The target is a bacterial ribonuclease P protein component.

Target sequence: MNPLKGNKKIDFLFEKGVRFSSEFVRCVFLKQETDELFYVVSVPKKSFPRAVDRNKIKRRLREILRKNDGVFKKNGFGWYMIIYTHSSFVDFDLLDKDVCSLFKK

Starting nanobody, numbered sequentially along the chain: QVQLVESGGGSVQAGGSLRLSCAASGNTSSILLTGWFRQAPGKEREGVAALFSIYGIPYYADSVKGRFTVSLDNAKNTVYLQMNSLKPEDTALYYCAAEGPRHVVTQNPFSGFDYWGQGTQVTVSA

Backbone model:
């Protein structure tokens, strides 16, 4: 799973992407003609003013993404943005299950 | 748990401007998507503008693009809708809305809103 880089890609993702929401995260996905997954994780400063707290959540999300790339491959190849939308820390196992539920209907 | 209160509505002549405000209170820290909707008498409610606040990325309905601007003041938890070059067709009850906790799968930026204000009237005369 590769990092998604570039501000133009982020803008395009919000303009054209499909939004998936769950209890603790938001996902925006834009299909690309590729066989790779590209990702960016984000934690809002409003909810977590301290960088150490944001980096802790980002690290957990990246771990969850790496261990569950099969879930994302089944949904589609392309660009993924994962946004933490909860106002407090969540137990790792709950966050993992929540991320894996993003593409269920 | 989230309350939204609109203000700034009123009557103006065509070509005029109005600025709507939406003050949010309650548990607002996890809200990333806010929006403005409007409903004219006898018509369905329609999306006007939405804002992904974390990146400051707006989305506009085609009918208002170039005339309306949505923005956020994080310190005041207030979302604004600046409406310029108003037309009689813009006459409607305007609602502020915020995303809710429910699961959503959509390409439509005007979906997934569960919290709503009571609305503020905008009337544009010829």
């Amino acid at each position: 799973m590769n990092p998604l880089k570039g501000n133009k890609k982020i803008d395009f993702l919000f303009e054209k992407g499909v939004r998936f929401s769950s209890e603790f995260v938001r996902c925006v996905f834009l299909k690309q003609e590729t066989d790779e997954l590209f990702y960016v994780v984000s934690v809002p400063k409003k909810s977590f003013p301290r960088a150490v707290d944001r980096n802790k959540i980002k690290r957990r999300l990246r771990e969850i993404l790496r261990k569950n790339d099969g879930v994302f491959k089944k949904n589609g190849f392309g660009w993924y943005m994962i946004i933490y939308t909860h106002s407090s820390f969540v137990d790792f196992d709950l966050l993992d299950k929540d991320v894996c539920s993003l593409f269920k209907k | 748990q989230v309350q939204l209160v609109e203000s700034g509505g009123g009557s103006v002549q065509a070509g005029g401007s109005l600025r709507l405000s939406c003050a949010a209170s309650g548990n607002t820290s996890s809200i990333l998507l806010t929006g403005w909707f409007r409903q004219a008498p006898g018509k369905e409610r329609e999306g006007v503008a939405a804002l992904f606040s974390i990146y400051g990325i707006p989305y506009y309905a085609d009918s208002v693009k170039g005339r309306f601007t949505v923005s956020l003041d994080n310190a005041k938890n207030t979302v604004y809708l600046q409406m310029n070059s108003l037309k009689p067709e813009d006459t409607a009850l305007y609602y502020c809305a915020a995303e809710g906790p429910r699961h959503v799968v959509t390409q439509n930026p005007f979906s997934g809103f569960d919290y709503w204000g009571q609305g503020t009237q905008v009337t544009v005369s010829a």

All structures and effects on binding described here are computational predictions, not measurements.

## Design 1: V105P and S111G

With V105P and S111G in CDR3, the nanobody outperforms the starting sequence in silico. Pro105 rests against target Phe20 as valine did, and Gly111 keeps the backbone hydrogen bond to target Arg19. Proline may stiffen the loop, but no new contact explains the gain. Both mutations enter the parent sequence.

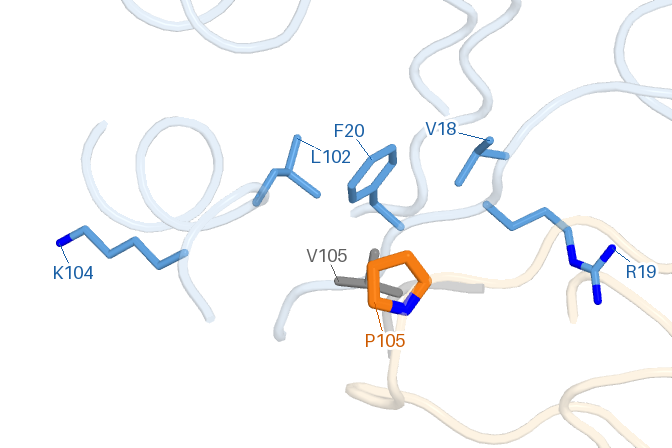
V105P near target Val18, Arg19 and Phe20, with the old side chain gray, the new one orange and target residues blue. Here and below, any dashes link polar atoms that lie close in one sampled model; the description keeps to bonds found in a majority of the models.

## Design 2: Y59L and G100P

Combining Y59L in CDR2 with G100P in CDR3 gives what is expected to be a weaker binder than the parent sequence. Leu59 reaches target Glu15 but loses the tyrosine's contact with target Phe14, and binder Tyr55 loses its hydrogen bond to target Ser42. A new backbone hydrogen bond from Pro100 to target Arg26 apparently does not compensate.

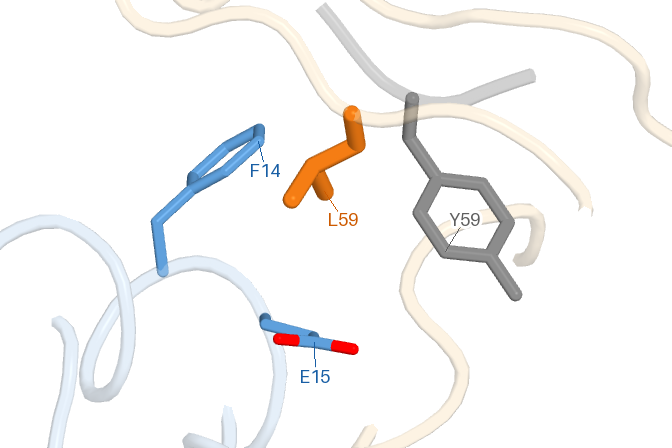
Y59L beside target Phe14 and Glu15.

## Design 3: L32P and P58E

L32P in CDR1 and P58E in CDR2 together underperform in silico. Pro32 still touches target Arg26 but gives up leucine's hydrophobic contact with target Ile83. Glu58 finds no stable partner, whereas proline grazed target Phe14. Binder Ile57 also leaves target Ile10, suggesting poorer coverage of the nonpolar surface.

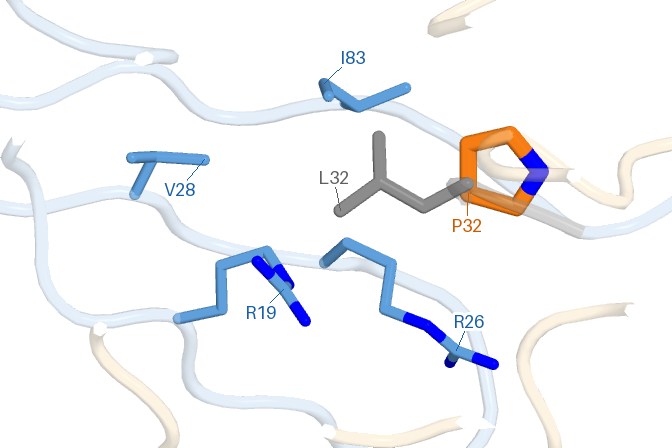
L32P with target Arg26 and Ile83.

## Design 4: L33R and I57V

The design carrying L33R in CDR1 and I57V in CDR2 is expected to be a much weaker binder, and its placement on the target is uncertain. In the parent sequence both residues lie against target Phe14, and Ile57 also meets target Ile10 and Asp11. Adding a charge or shortening a side chain could each disrupt this largely hydrophobic cluster.

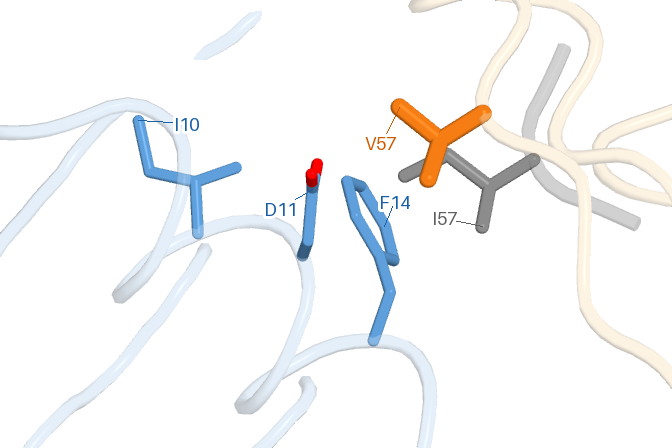
I57V near target Ile10, Asp11 and Phe14.

## Design 5: N108I

N108I alone, in CDR3, underperforms sharply in silico, leaving no reliable model of the complex. Binder Asn108 had hydrogen-bonded to target Arg19 through its backbone. Asparagine readily adopts turn conformations that β-branched isoleucine resists, so the mutation may distort the loop.

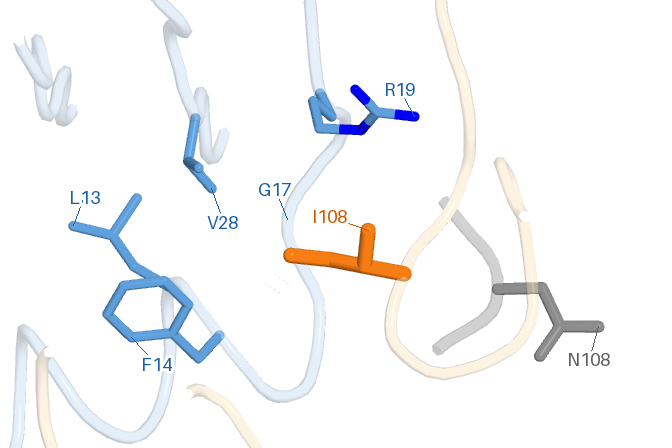
N108I among target Phe14, Gly17 and Arg19.

## Design 6: Y55D, E99Y and P109V

Y55D in CDR2, with E99Y and P109V in CDR3, is expected to make a far weaker binder, with no dependable binding orientation. Tyr55 had covered target Ile10 and Met81 and hydrogen-bonded to target Ser42; Glu99 had formed a salt bridge with target Arg19; and Pro109 had touched target Glu15. Placing a charge on a nonpolar patch and removing an ion pair are both plausible causes.

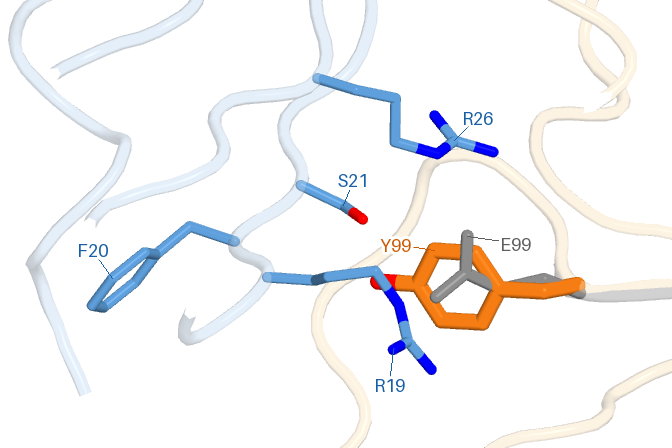
E99Y laid onto the parent sequence's pose, near target Arg19 and Arg26.

## Design 7: E99D

The single CDR3 mutation E99D outperforms the parent sequence in silico and is retained. Glutamate paired with target Arg19, whereas the shorter aspartate forms salt bridges with both Arg19 and Arg26, suggesting a better placed charge. Further along the loop, binder Asn108 trades its bond to target Arg19 for hydrogen bonds to the backbone of target Phe14 and Gly17.

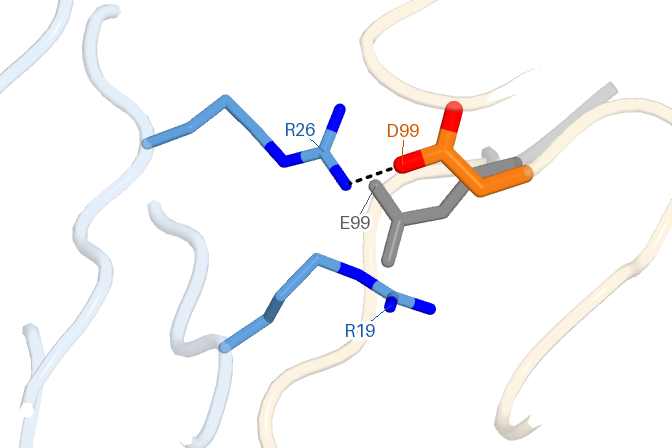
E99D with target Arg19 and Arg26.

## Design 8: H103Q, T106E and G112E

Introducing H103Q, T106E and G112E into CDR3 yields a design that underperforms severely in silico and cannot be placed with confidence. His103 had hydrogen-bonded to the backbone of target Ser21, Thr106 had paired backbone to backbone with target Arg19, and the Gly112 backbone had bonded to that same arginine. Glutamates might seem suited to an arginine, but these contacts probably depend on loop shape.

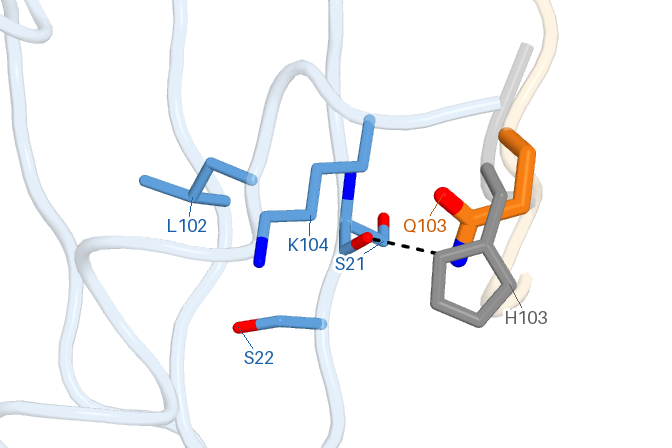
H103Q near target Ser21 and Ser22.

## Design 9: Y59R and G111D

With Y59R in CDR2 and G111D in CDR3, the nanobody is expected to be a weaker binder. Arg59 preserves the contacts with target Phe14 and Glu15 and adds salt bridges to target Asp11 and Glu15, while Asp111 keeps the backbone bond to target Arg19. However, binder Gln107 and Asn108 lose hydrogen bonds to the target backbone around Gly17, which may outweigh the new ion pairs.

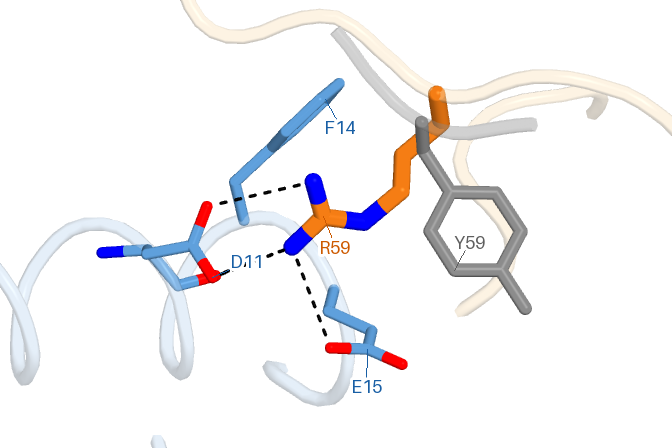
Y59R with target Asp11, Phe14 and Glu15.

## Design 10: Y55M and P101N

Y55M in CDR2 plus P101N in CDR3 underperforms the parent sequence in silico. Met55 keeps target Ile10 but exchanges target Met81 for Phe14. Asn101 adds hydrogen bonds to target Ser21, Ser22 and Lys105, where proline made only glancing contact. The flexible methionine may fit less well than an aromatic ring, though the two mutations cannot be separated.

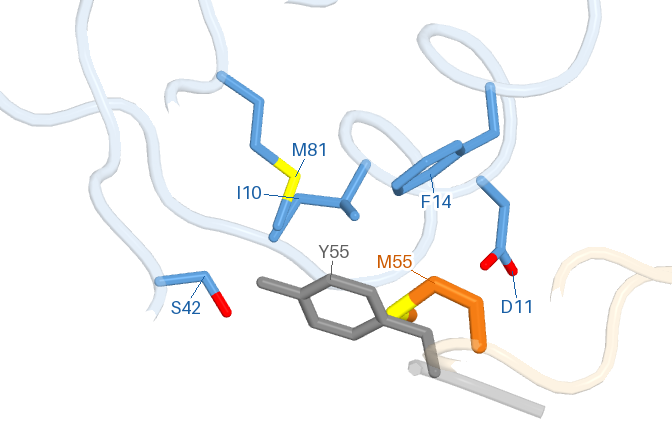
Y55M among target Ile10, Phe14, Ser42 and Met81.

## Design 11: L32I, F52L and G100H

L32I, F52L and G100H, one in each CDR, are together expected to give a stronger binder, and all enter the parent sequence. Ile32 keeps target Arg26 and Ile83, and Leu52 keeps target Phe14 and Met81. His100 loses glycine's backbone bond to target Arg26, and binder Asp99 loses its salt bridge to target Arg19. Binder Ile54 and Tyr55 now press against target Ser42, so the reshaped side chains may let CDR2 settle closer.

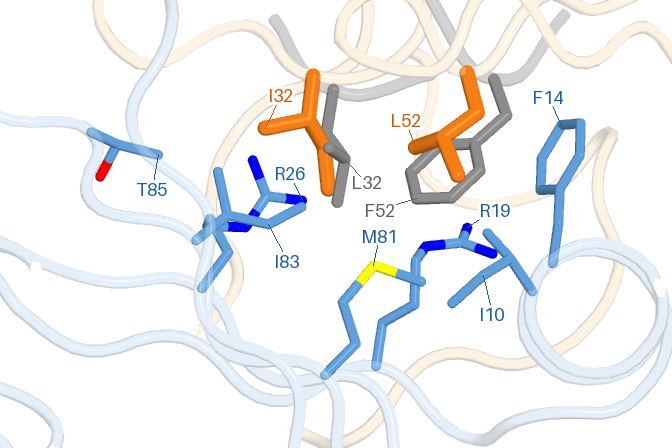
L32I and F52L with target Phe14, Arg26, Met81 and Ile83.

## Design 12: N108G and G111T

The CDR3 pair N108G and G111T outperforms the parent sequence in silico and is carried forward. Both positions keep their backbone bonds to target Arg19, which gains side-chain hydrogen bonds from binder Thr111 and Thr106. Binder Tyr59 also bonds to target Asp11, although some hydrophobic contacts lapse. Glycine probably accommodates the same turn as asparagine, while threonine supplies an extra polar partner.

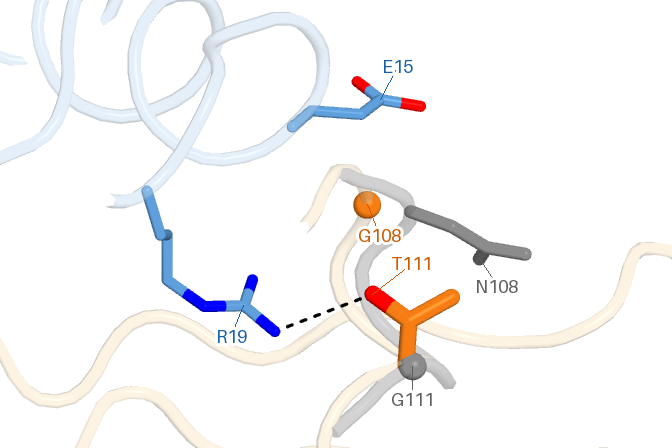
N108G and G111T near target Glu15 and Arg19.

## Design 13: H100A, T106V and Q107P

A weaker binder is expected from H100A, T106V and Q107P in CDR3. Ala100, like histidine, is only marginally in contact with target Arg26. Val106 retains backbone pairing with target Arg19 but lacks the hydroxyl that bonded to it, and binder Thr111 loses its side-chain bond too. Pro107 gives up glutamine's bond to the target Lys16 backbone and most of its contact with target Val18. These polar losses likely contribute.

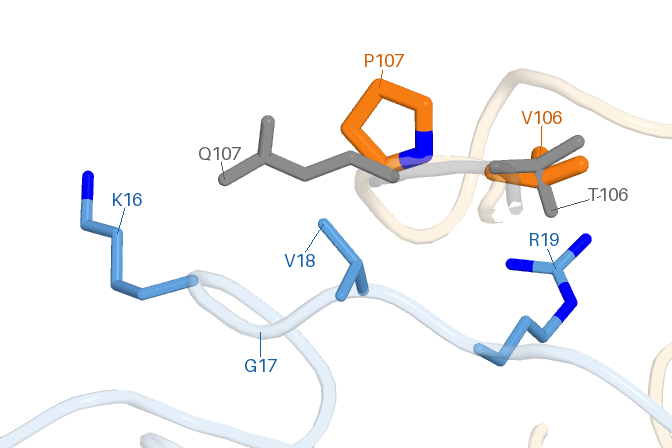
T106V and Q107P along target Lys16, Gly17, Val18 and Arg19.

## Design 14: I32L and L52F

I32L and L52F, which restore the starting residues in CDR1 and CDR2, underperform by a wide margin in silico. Leu32 touches the same target residues as isoleucine, and Phe52 extends beyond target Phe14 to Met81 and Ile83. Yet binder Ile54 leaves target Ser42 and Val43, and binder Tyr59 loses a bond to target Asp11. In this background, the larger ring may gain contacts at its neighbors' expense.

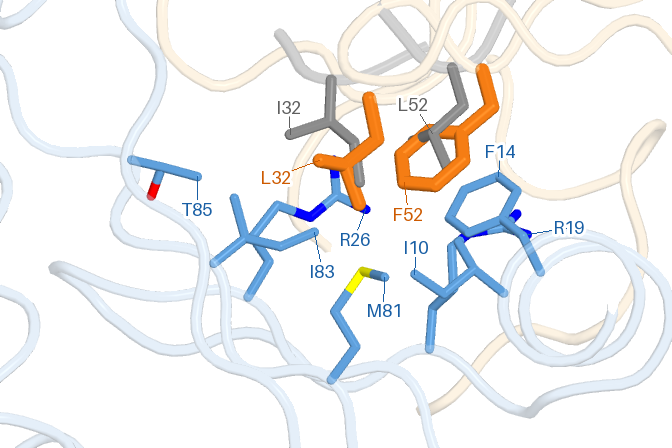
I32L and L52F with target Phe14, Arg26, Met81 and Ile83.

## Design 15: Y55F

On its own, Y55F in CDR2 is expected to produce a weaker binder. Phe55 still covers target Ile10 and Met81 and also touches target Val40 and Ser42, but it cannot hydrogen-bond to the serine. Because only the hydroxyl is removed, that group appears to be worth more than the added nonpolar contact.

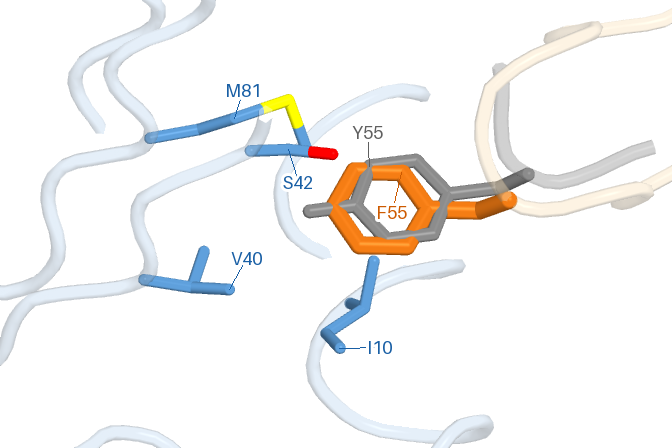
Y55F among target Ile10, Val40, Ser42 and Met81.

## Design 16: L52A, P101E and Q107Y

L52A in CDR2, combined with P101E and Q107Y in CDR3, underperforms markedly in silico. Ala52 still meets target Phe14, but with less surface, and binder Ile54 withdraws from target Ser42 and Val43. Glu101 forms no salt bridge with target Arg26, against which proline rested. Tyr107 keeps target Val18 but loses the bond to the target Lys16 backbone. Any of these could contribute.

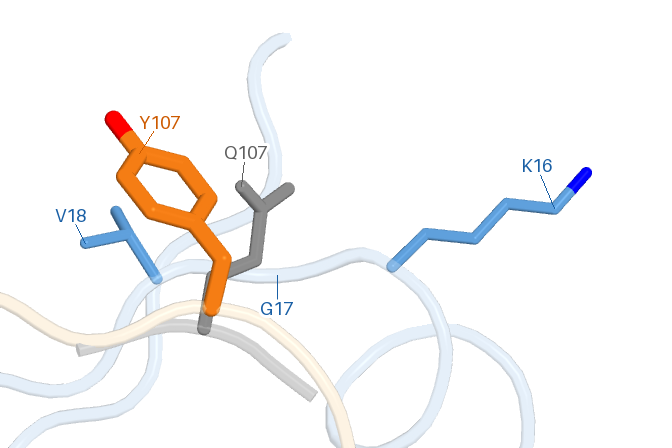
Q107Y beside target Lys16, Gly17 and Val18.

## Design 17: G108A

With only G108A in CDR3, the design is expected to be a much weaker binder. Ala108 loses the backbone bond to target Arg19, and hydrogen bonds from binder Thr106 to that arginine and from binder Tyr59 to target Asp11 also disappear. Size alone is an unlikely cause, since asparagine was tolerated. The position more probably needs a backbone conformation that suits glycine and asparagine but not alanine or isoleucine.

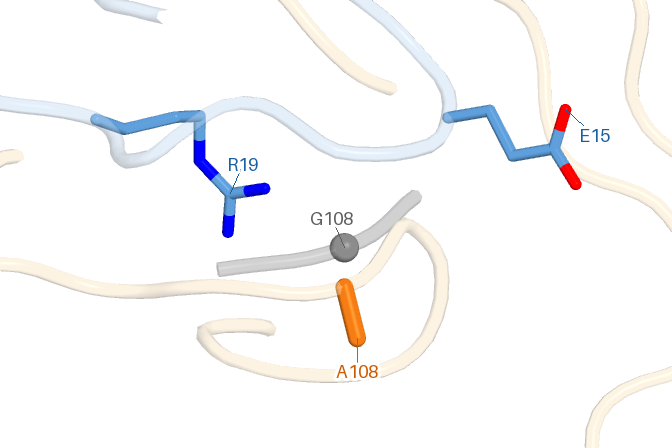
G108A near target Glu15 and Arg19.

## Final sequence and target preferences

Design 12 is the best overall. It carries L32I, F52L, E99D, G100H, V105P, N108G and S111T, has a confidently modelled interface, and far outperforms the starting nanobody in silico.

Final sequence: QVQLVESGGGSVQAGGSLRLSCAASGNTSSIILTGWFRQAPGKEREGVAALLSIYGIPYYADSVKGRFTVSLDNAKNTVYLQMNSLKPEDTALYYCAADHPRHVPTQGPFTGFDYWGQGTQVTVSA

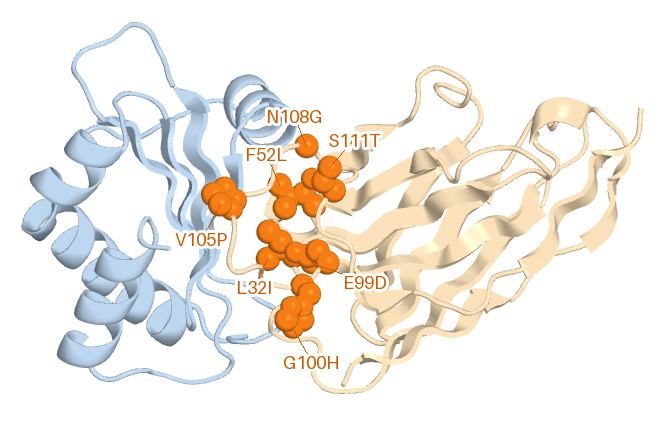
The final complex, with the target pale blue, the binder pale orange and side chains that differ from the start as orange spheres.

On the target's nonpolar surface of Ile10, Phe14, Met81 and Ile83, the predictions favor medium-sized aliphatic side chains: binder Ile32, Leu33, Leu52, Ile54 and Ile57. Tyrosines suit its edges, with binder Tyr55 hydrogen-bonding to target Ser42 and binder Tyr59 to target Asp11.

Along target Lys16 to Phe20, the predictions favor a CDR3 shaped for hydrogen bonding. Binder Pro105 covers target Val18 and Phe20, binder Gln107 bonds to the target Lys16 backbone, and binder Thr106, Gly108 and Thr111 hold target Arg19. A short acidic side chain at binder position 99 pairs with target Arg26. Single mutations directly support Asp99, Tyr55 and Gly108; the other preferences rest on combined mutations or modelled contacts.

The predictions argue against alanine or isoleucine at binder position 108 and against removing the Tyr55 hydroxyl. Less directly, they disfavor charges on the hydrophobic patch, alanine or phenylalanine in place of binder Leu52, and extra acidic residues in CDR3 that come at the cost of its existing hydrogen bonds.